Designing a nanobody against PTS sugar transporter subunit IIA

The site on this bacterial PTS sugar transporter subunit IIA mixes hydrophobic side chains with acidic and basic ones, spread over helices, strands and loops. Covering such a surface is a chemical compromise: burying nonpolar groups is favorable, but polar groups stripped of water need new partners. All structures and binding effects here are computed estimates that only experiments could confirm.

Target sequence: MDLKLADRLSPETVITNLKAREKMGAIREIAEHLVKKGLILNNEEFLRAIDNRENLESTGIGDGIAIPHAKTDAVRDLILTLAISKAGVDFEAVDGKPSHIIFMIVSPDSHKGEYIRILARLSKLVRKKGFKDRLLEARSKAEIIDVIRGLE

Starting nanobody sequence: QVQLQESGGGLVQAGGSLRLSCAASGGTISRYSMGWFRQAPGKEREFVAASSSRGRRTYYADSVRGRFTISRDNAKNTVYLEMNSLKPEDTAVYYCAAPPPWLTEVSAEELYLFWGQGTQVTVSS

Predicted starting complex, target first:
Amino acid sequence: MDLKLADRLSPETVITNLKAREKMGAIREIAEHLVKKGLILNNEEFLRAIDNRENLESTGIGDGIAIPHAKTDAVRDLILTLAISKAGVDFEAVDGKPSHIIFMIVSPDSHKGEYIRILARLSKLVRKKGFKDRLLEARSKAEIIDVIRGLE
Amino acid sequence: QVQLQESGGGLVQAGGSLRLSCAASGGTISRYSMGWFRQAPGKEREFVAASSSRGRRTYYADSVRGRFTISRDNAKNTVYLEMNSLKPEDTAVYYCAAPPPWLTEVSAEELYLFWGQGTQVTVSS
């Protein structure tokens, strides 16, 4: 079965108004949202895993996009989260510009194959012409998911 | 879009050395991790070596550690694989490849977006 990004998103894992303005604040805000939805088993371990990954190289890839990701057993299943920040987050991006679209991918070690496929599919999506503009123009969580479904 | 071209392959005696080059065009490699993979006849393509975008970290498959050295020359937009103490088991088509710049999962073939055409290395016993 072909793994689709849109099938791993739901209104519960889309955040349309991320408030934080810097990297760790954004990561904590997303984690808090997921905790409220019951998706994180151990918040401290979750945050540590992402922080450890960010310390290797920033996942602020430029052009307004960041892709924080980690493997950890702090989650039961692979979680793909999409957060939108109109104001932008200082994610320490390689081009020095704020990140407005943040994809967070976290997976237990037992889902390594799915984790790799999601990352590969995402890397292709973010290179698509017009992707960022269409996503930022979307007016609802459902429309955001539809944009991803149509471009992936 | 980055295009990759390998060169430097050929026939070499066991115990010998060979240097592969991977020239990039249509983009600069300074922001990419760069990897080498190889595929022997009848086998799946396997990871060989990778160099992080800034060159501060290098990664090697266990089968080549200590014998192969990956390096880069960002001014020439080129990555190298220096292969020493070659064995018949090293016979393969060698591919240069690049993942997205942000990715550190360097051994997972499916994460590499750009691939060269490959260069044949044959190690005779």

Residues are numbered sequentially along each chain, not by an antibody scheme. The starting nanobody has no reliably modelled position on the target.

1. For Arg57→Pro + Leu103→Gly, in the binder's CDR2 and CDR3 loops respectively, predicted binding is steady. Neither version settles into a trustworthy pose, so there are no contacts to compare, and the starting design stays.

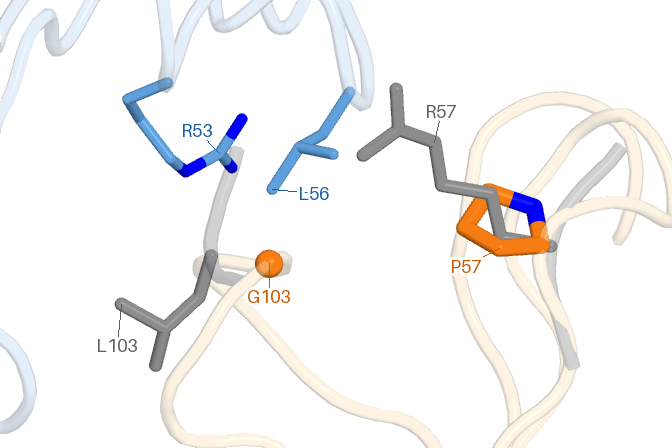
Leu103→Gly and Arg57→Pro near target Arg53 and Leu56, with the old binder overlaid on the new pose, old side chains gray, new ones orange and target residues blue. The close-ups each come from a single predicted structure, whose polar contacts are dashed; the text counts only contacts that most of the models share.

2. The Pro100→Ile variant's predicted affinity rises far above that of the starting design. A credible pose appears, with this CDR3 isoleucine against target Ile61 and Ser123. Replacing proline frees the backbone and supplies a branched hydrophobic side chain, either of which may help seat the loop. This becomes the best design so far.

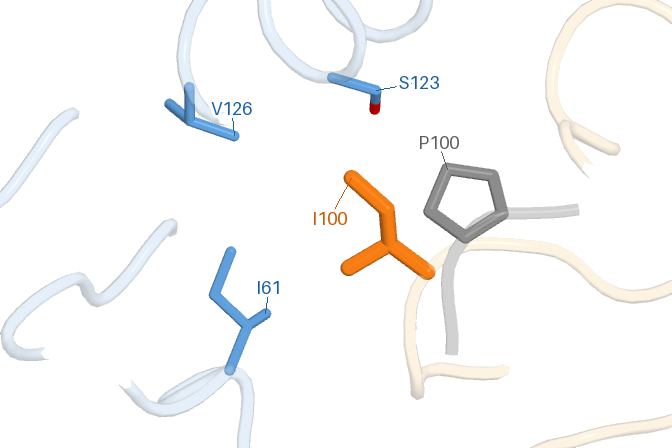
Pro100→Ile with target Ile61, Ser123 and Val126.

3. Arg57→Tyr + Glu105→Asp seems to hurt predicted binding. Tyrosine lies against target Leu56 as arginine did, and the shorter acid in CDR3 keeps both salt bridges, to target Lys71 and Lys112. These contacts do not explain the decline, and the pair is dropped.

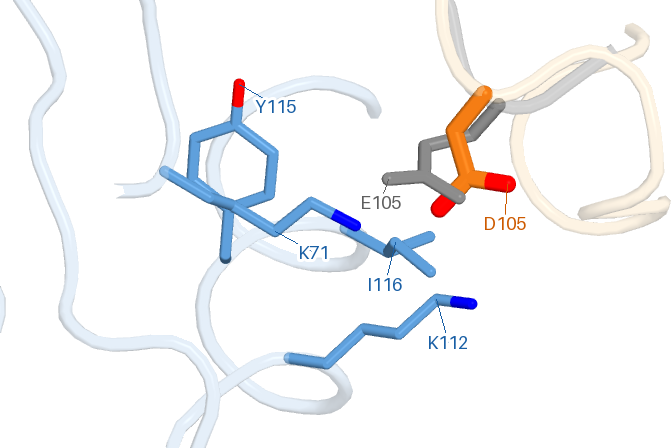
Glu105→Asp with target Lys71, Lys112, Tyr115 and Ile116.

4. With Leu103→Asn, the binder is predicted to fall far short of the best design so far. Leucine only grazes target Arg53 and Glu57, yet with asparagine the model loses any dependable pose. A hydrophobic residue here may support the loop's shape more than its light contacts suggest. Leucine stays.

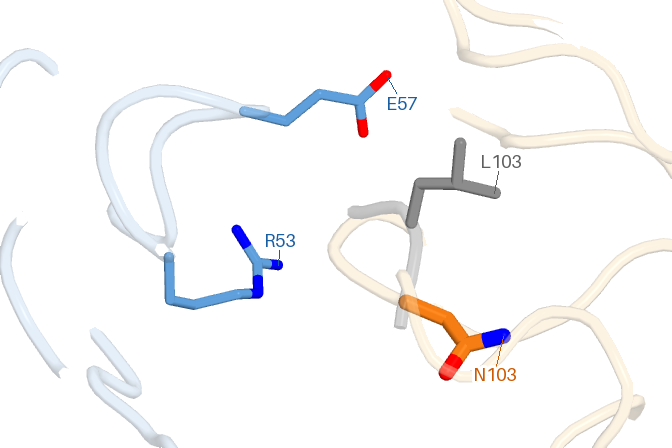
Leu103→Asn with target Arg53 and Glu57.

5. If the binder is given Arg57→Tyr + Pro101→Leu, it is expected to bind better. Tyr57 still rests on target Leu56. Where the CDR3 proline touched only target Ile61, leucine also reaches Thr59, Ile67 and His69, plausibly burying more nonpolar surface.

The neighbors shift too. Binder Ser52 gains a hydrogen bond to target Glu57, and binder Leu103 meets target His69. Binder Trp102 leaves target Ile61 and His69 and bonds through its backbone to target Arg53, while binder Glu105 loses its bridge to target Lys112. Both mutations carry forward, their separate contributions unknown.

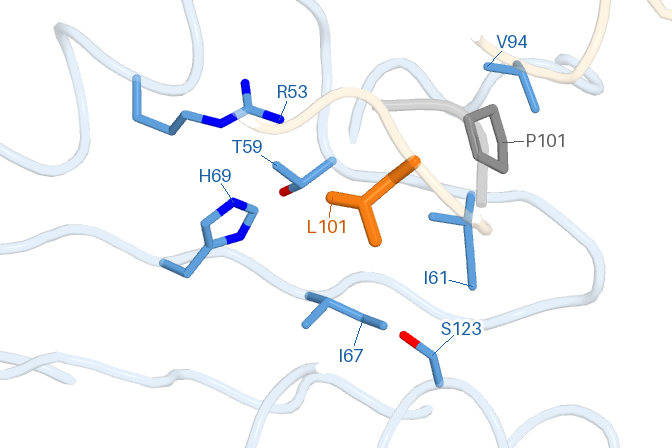
Pro101→Leu with target Thr59, Ile61, Ile67 and His69.

6. For Leu111→Phe, predicted binding is lower. This CDR3 leucine lies across target Ile116, Leu119 and Ala120, whereas phenylalanine keeps only the last two. A rigid ring apparently fits this helical surface less well, so leucine remains.

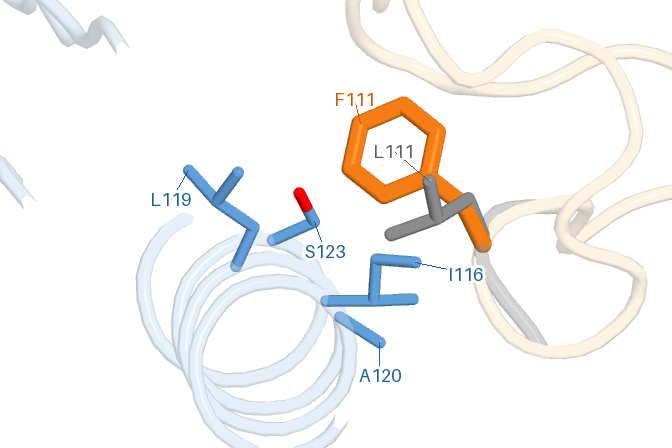
Leu111→Phe with target Ile116, Leu119 and Ala120.

7. The Ser53→Arg + Ile100→Tyr variant's modelled affinity probably stays level with the best design so far. The new CDR2 arginine keeps serine's backbone hydrogen bond to target Glu57, adds a salt bridge and packing there, touches target Val94 and bonds to the target's Ser58 backbone. Tyrosine adds target Val126 to isoleucine's partners Ile61, Ser123 and Arg127, while binder Leu101 loses target Thr59. The cost of removing water from polar groups may offset the extra contacts. Neither mutation is kept.

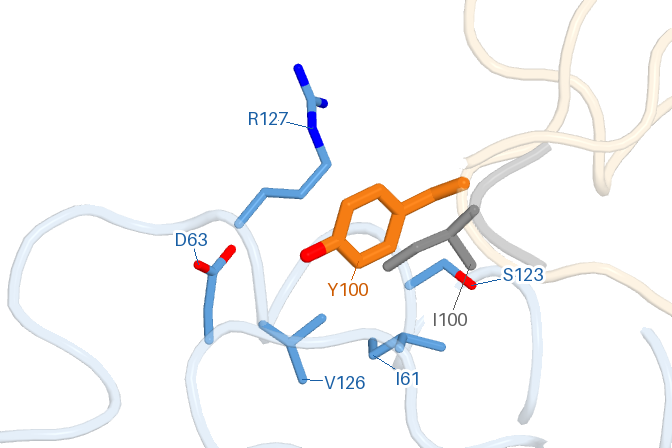
Ile100→Tyr with target Ile61, Ser123, Val126 and Arg127.

8. Leu103→Ile seems to help predicted binding greatly. Isoleucine keeps leucine's contact with target His69 but gives up Leu119, which binder Leu101 picks up. Binder Arg54 now packs against target Glu57 and bonds to the target's Glu92 backbone. Meanwhile binder Ile100, Leu101 and Leu111 lose target Ile61, Thr59 and Ile116, respectively. Isoleucine stays hydrophobic but branches closer to the backbone, so the gain may come from how it positions the loop. This is the new best design so far.

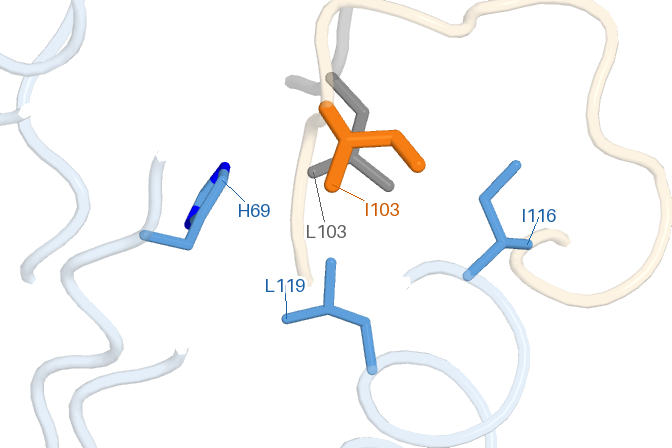
Leu103→Ile with target His69, Ile116 and Leu119.

9. With Glu105→Asp + Ser107→Asp, the binder is predicted to perform like the best design so far. Asp105 keeps the bridge to target Lys71 and the packing on Lys112 and Ile116, and adds a bridge to Lys112. CDR3 position 107 has no lasting target contact either way, and binder Leu101 loses target Leu119. The pair is set aside.

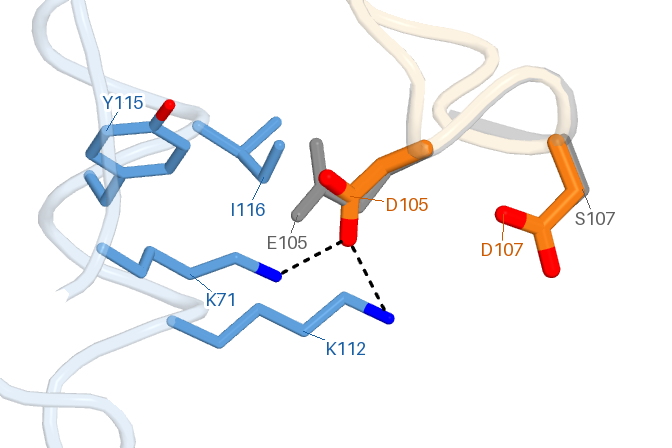
Glu105→Asp and Ser107→Asp with target Lys71, Lys112 and Ile116.

10. If the binder is given Glu105→Asp alone, it is expected to bind about the same. Aspartate holds target Lys71 and Ile116 but no longer touches Lys112, and binder Leu101 again loses target Leu119. In this design the charge seems to matter more than side-chain length. Glutamate stays.

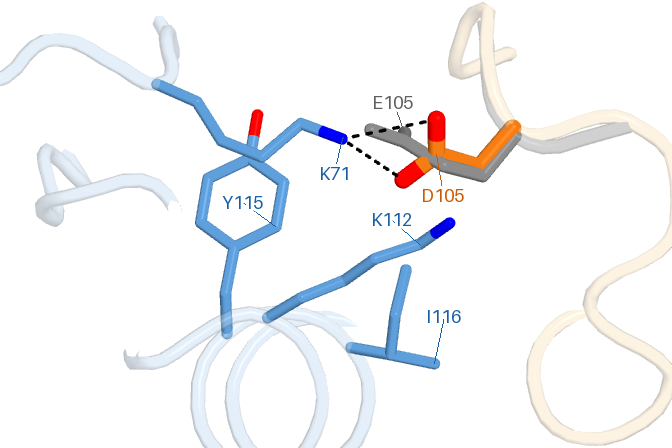
Glu105→Asp with target Lys71, Lys112 and Ile116.

11. For Pro99→Ala + Ser107→Asp, predicted binding is higher. Neither CDR3 position touches the target consistently, before or after, so contacts offer no explanation. An effect on loop shape or overall charge is possible, but neither mutation is tested alone. Both join the best design so far.

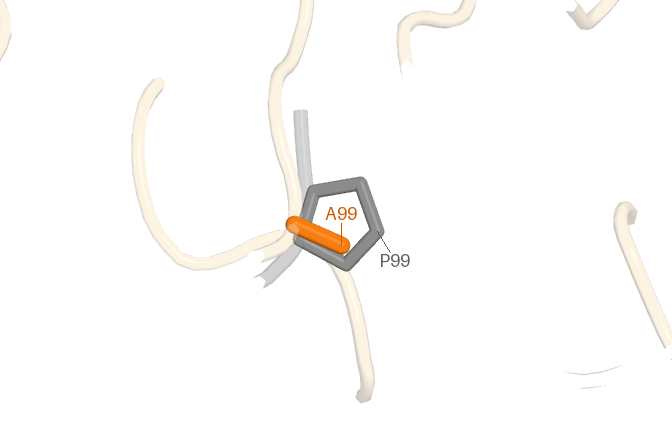
Pro99→Ala, with no target residue close enough to draw.

12. The Arg56→Ile + Trp102→Gln variant's predicted affinity sinks below the best design so far. The CDR2 arginine hydrogen-bonds to the target's Leu56 backbone and both bonds to and packs on target Glu57, which isoleucine merely brushes. Glutamine keeps the backbone bond to target Arg53 and adds one to His69, but loses tryptophan's packing on target Arg53 and Leu56. Binder Arg54 and Gly55 also lose contacts, while Ser53 and Leu111 gain some. A looser CDR2 grip and the missing ring could each contribute, and the pair is dropped.

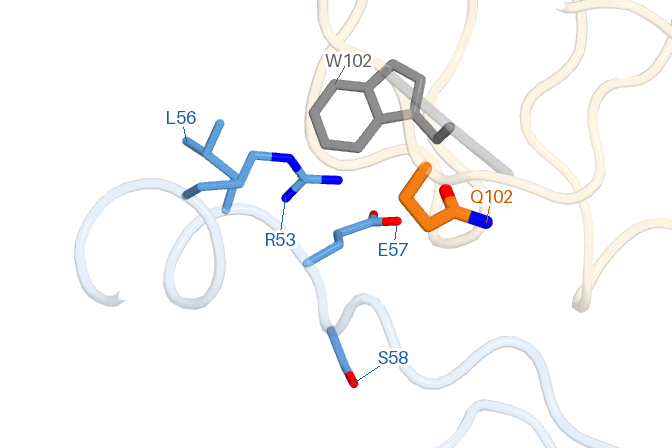
Trp102→Gln with target Arg53, Leu56 and Glu57.

13. Ser52→Tyr seems to hurt predicted binding. This CDR2 serine hydrogen-bonds to target Glu57, but tyrosine finds no stable partner. The backbones of binder Ser53 and Arg54 also release that glutamate, and binder Arg31 loses its salt bridge to target Asp63. The ring probably crowds a loop that needs a small hydrogen-bond donor, so serine stays.

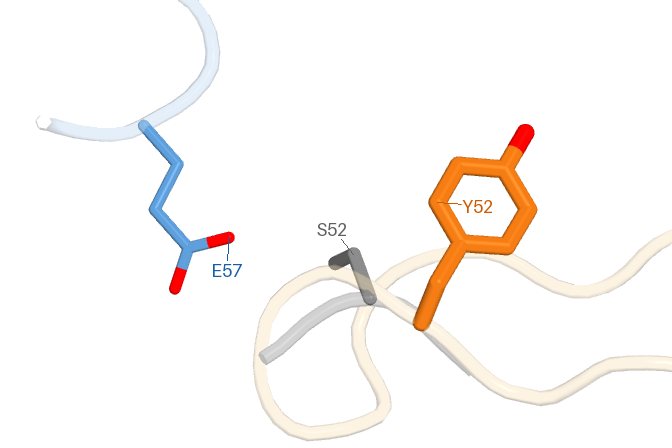
Ser52→Tyr with target Glu57.

14. With Ser52→Phe + Leu113→Ile, the binder is predicted to do far worse than the best design so far. Phenylalanine likewise forfeits the bond to target Glu57, and binder Arg54 loses its hold on target Glu57 and Glu92, though binder Trp102 and Ile103 gain contacts. In CDR3, Ile113 touches target Ser123 and Lys124 just as leucine did. Variant 13 makes the ring the likelier cause, without clearing Ile113. Neither is kept.

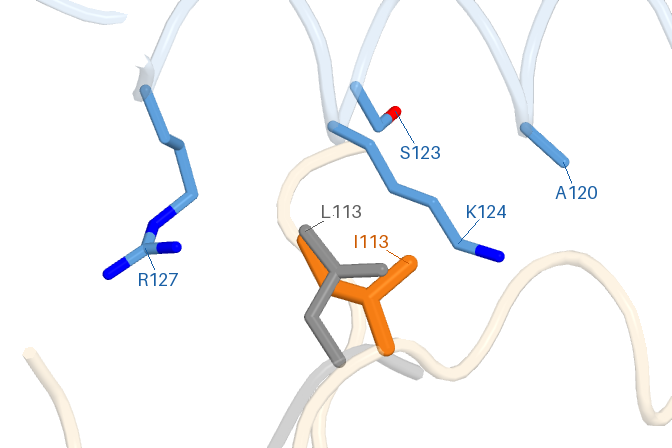
Leu113→Ile with target Ala120, Ser123, Lys124 and Arg127.

15. If the binder is given Glu105→Ile + Leu113→Val, it is expected to bind much worse. Ile105 packs on target Lys112, Tyr115 and Ile116 but cannot form the salt bridge to Lys71. The shorter Val113 loses target Lys124 and only skims Ser123 and Arg127. Binder Ile103 gains target Leu119, which apparently cannot offset the lost charge pair, the thinner packing or both. The pair is discarded.

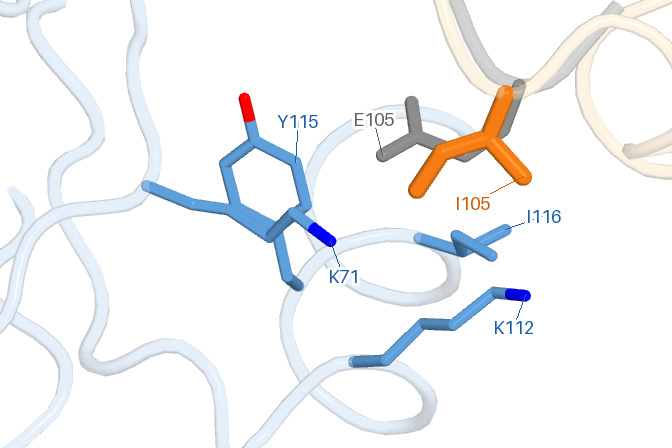
Glu105→Ile with target Lys71, Lys112, Tyr115 and Ile116.

16. For Thr104→Ile, predicted binding is steady. This CDR3 threonine lightly touches target Arg53 and Leu56, and isoleucine packs on them more fully to no clear benefit. Threonine stays.

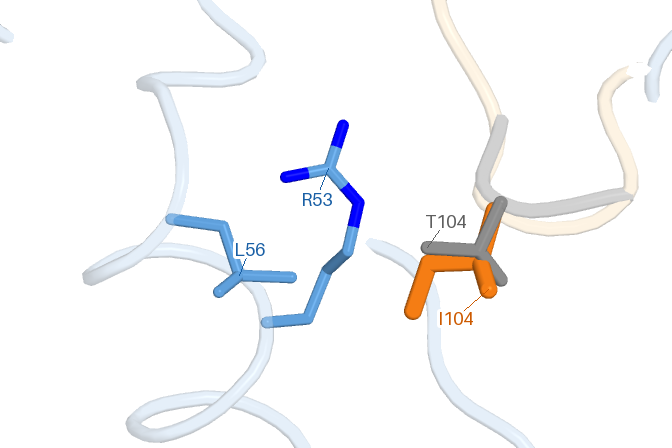
Thr104→Ile with target Arg53 and Leu56.

The best design overall is variant 11, which carries Arg57→Tyr + Pro99→Ala + Pro100→Ile + Pro101→Leu + Leu103→Ile + Ser107→Asp. It has a confidently modelled interface and is predicted to bind far better than the starting nanobody.

Final sequence: QVQLQESGGGLVQAGGSLRLSCAASGGTISRYSMGWFRQAPGKEREFVAASSSRGRYTYYADSVRGRFTISRDNAKNTVYLEMNSLKPEDTAVYYCAAAILWITEVDAEELYLFWGQGTQVTVSS

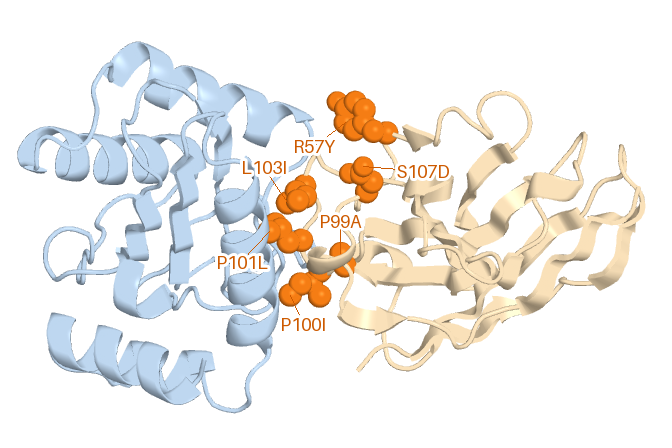
The final complex, with the target pale blue, the binder pale orange and side chains that differ from the start as orange spheres.

The predictions favor a hydrophobic CDR3 paired with a hydrogen-bonding CDR2. In CDR3, they favor Ile100 against target Ile61, Ser123 and Arg127, Leu101 against target Ile67, His69 and Leu119, and isoleucine in particular at binder position 103, beside target His69. Binder Trp102 covers target Arg53, Leu56 and Glu57, while binder Leu111 and Leu113 lie along the target helix from Leu119 to Lys124. An acid at binder position 105, of either length, pairs with target Lys71.

In CDR2, they favor a small Ser52 that bonds to target Glu57 and lets the backbone of binder residues 53 to 56 do the same. Binder Arg54 and Arg56 add bonds to the target's backbone, and Arg31 in CDR1 pairs with target Asp63.

The predictions argue against aromatic rings at binder positions 52 and 111 and asparagine at 103. They also disfavor replacing Arg56 and Trp102 together, or removing the acid at 105 while shortening Leu113. Extra contacts alone do not reliably improve predicted binding.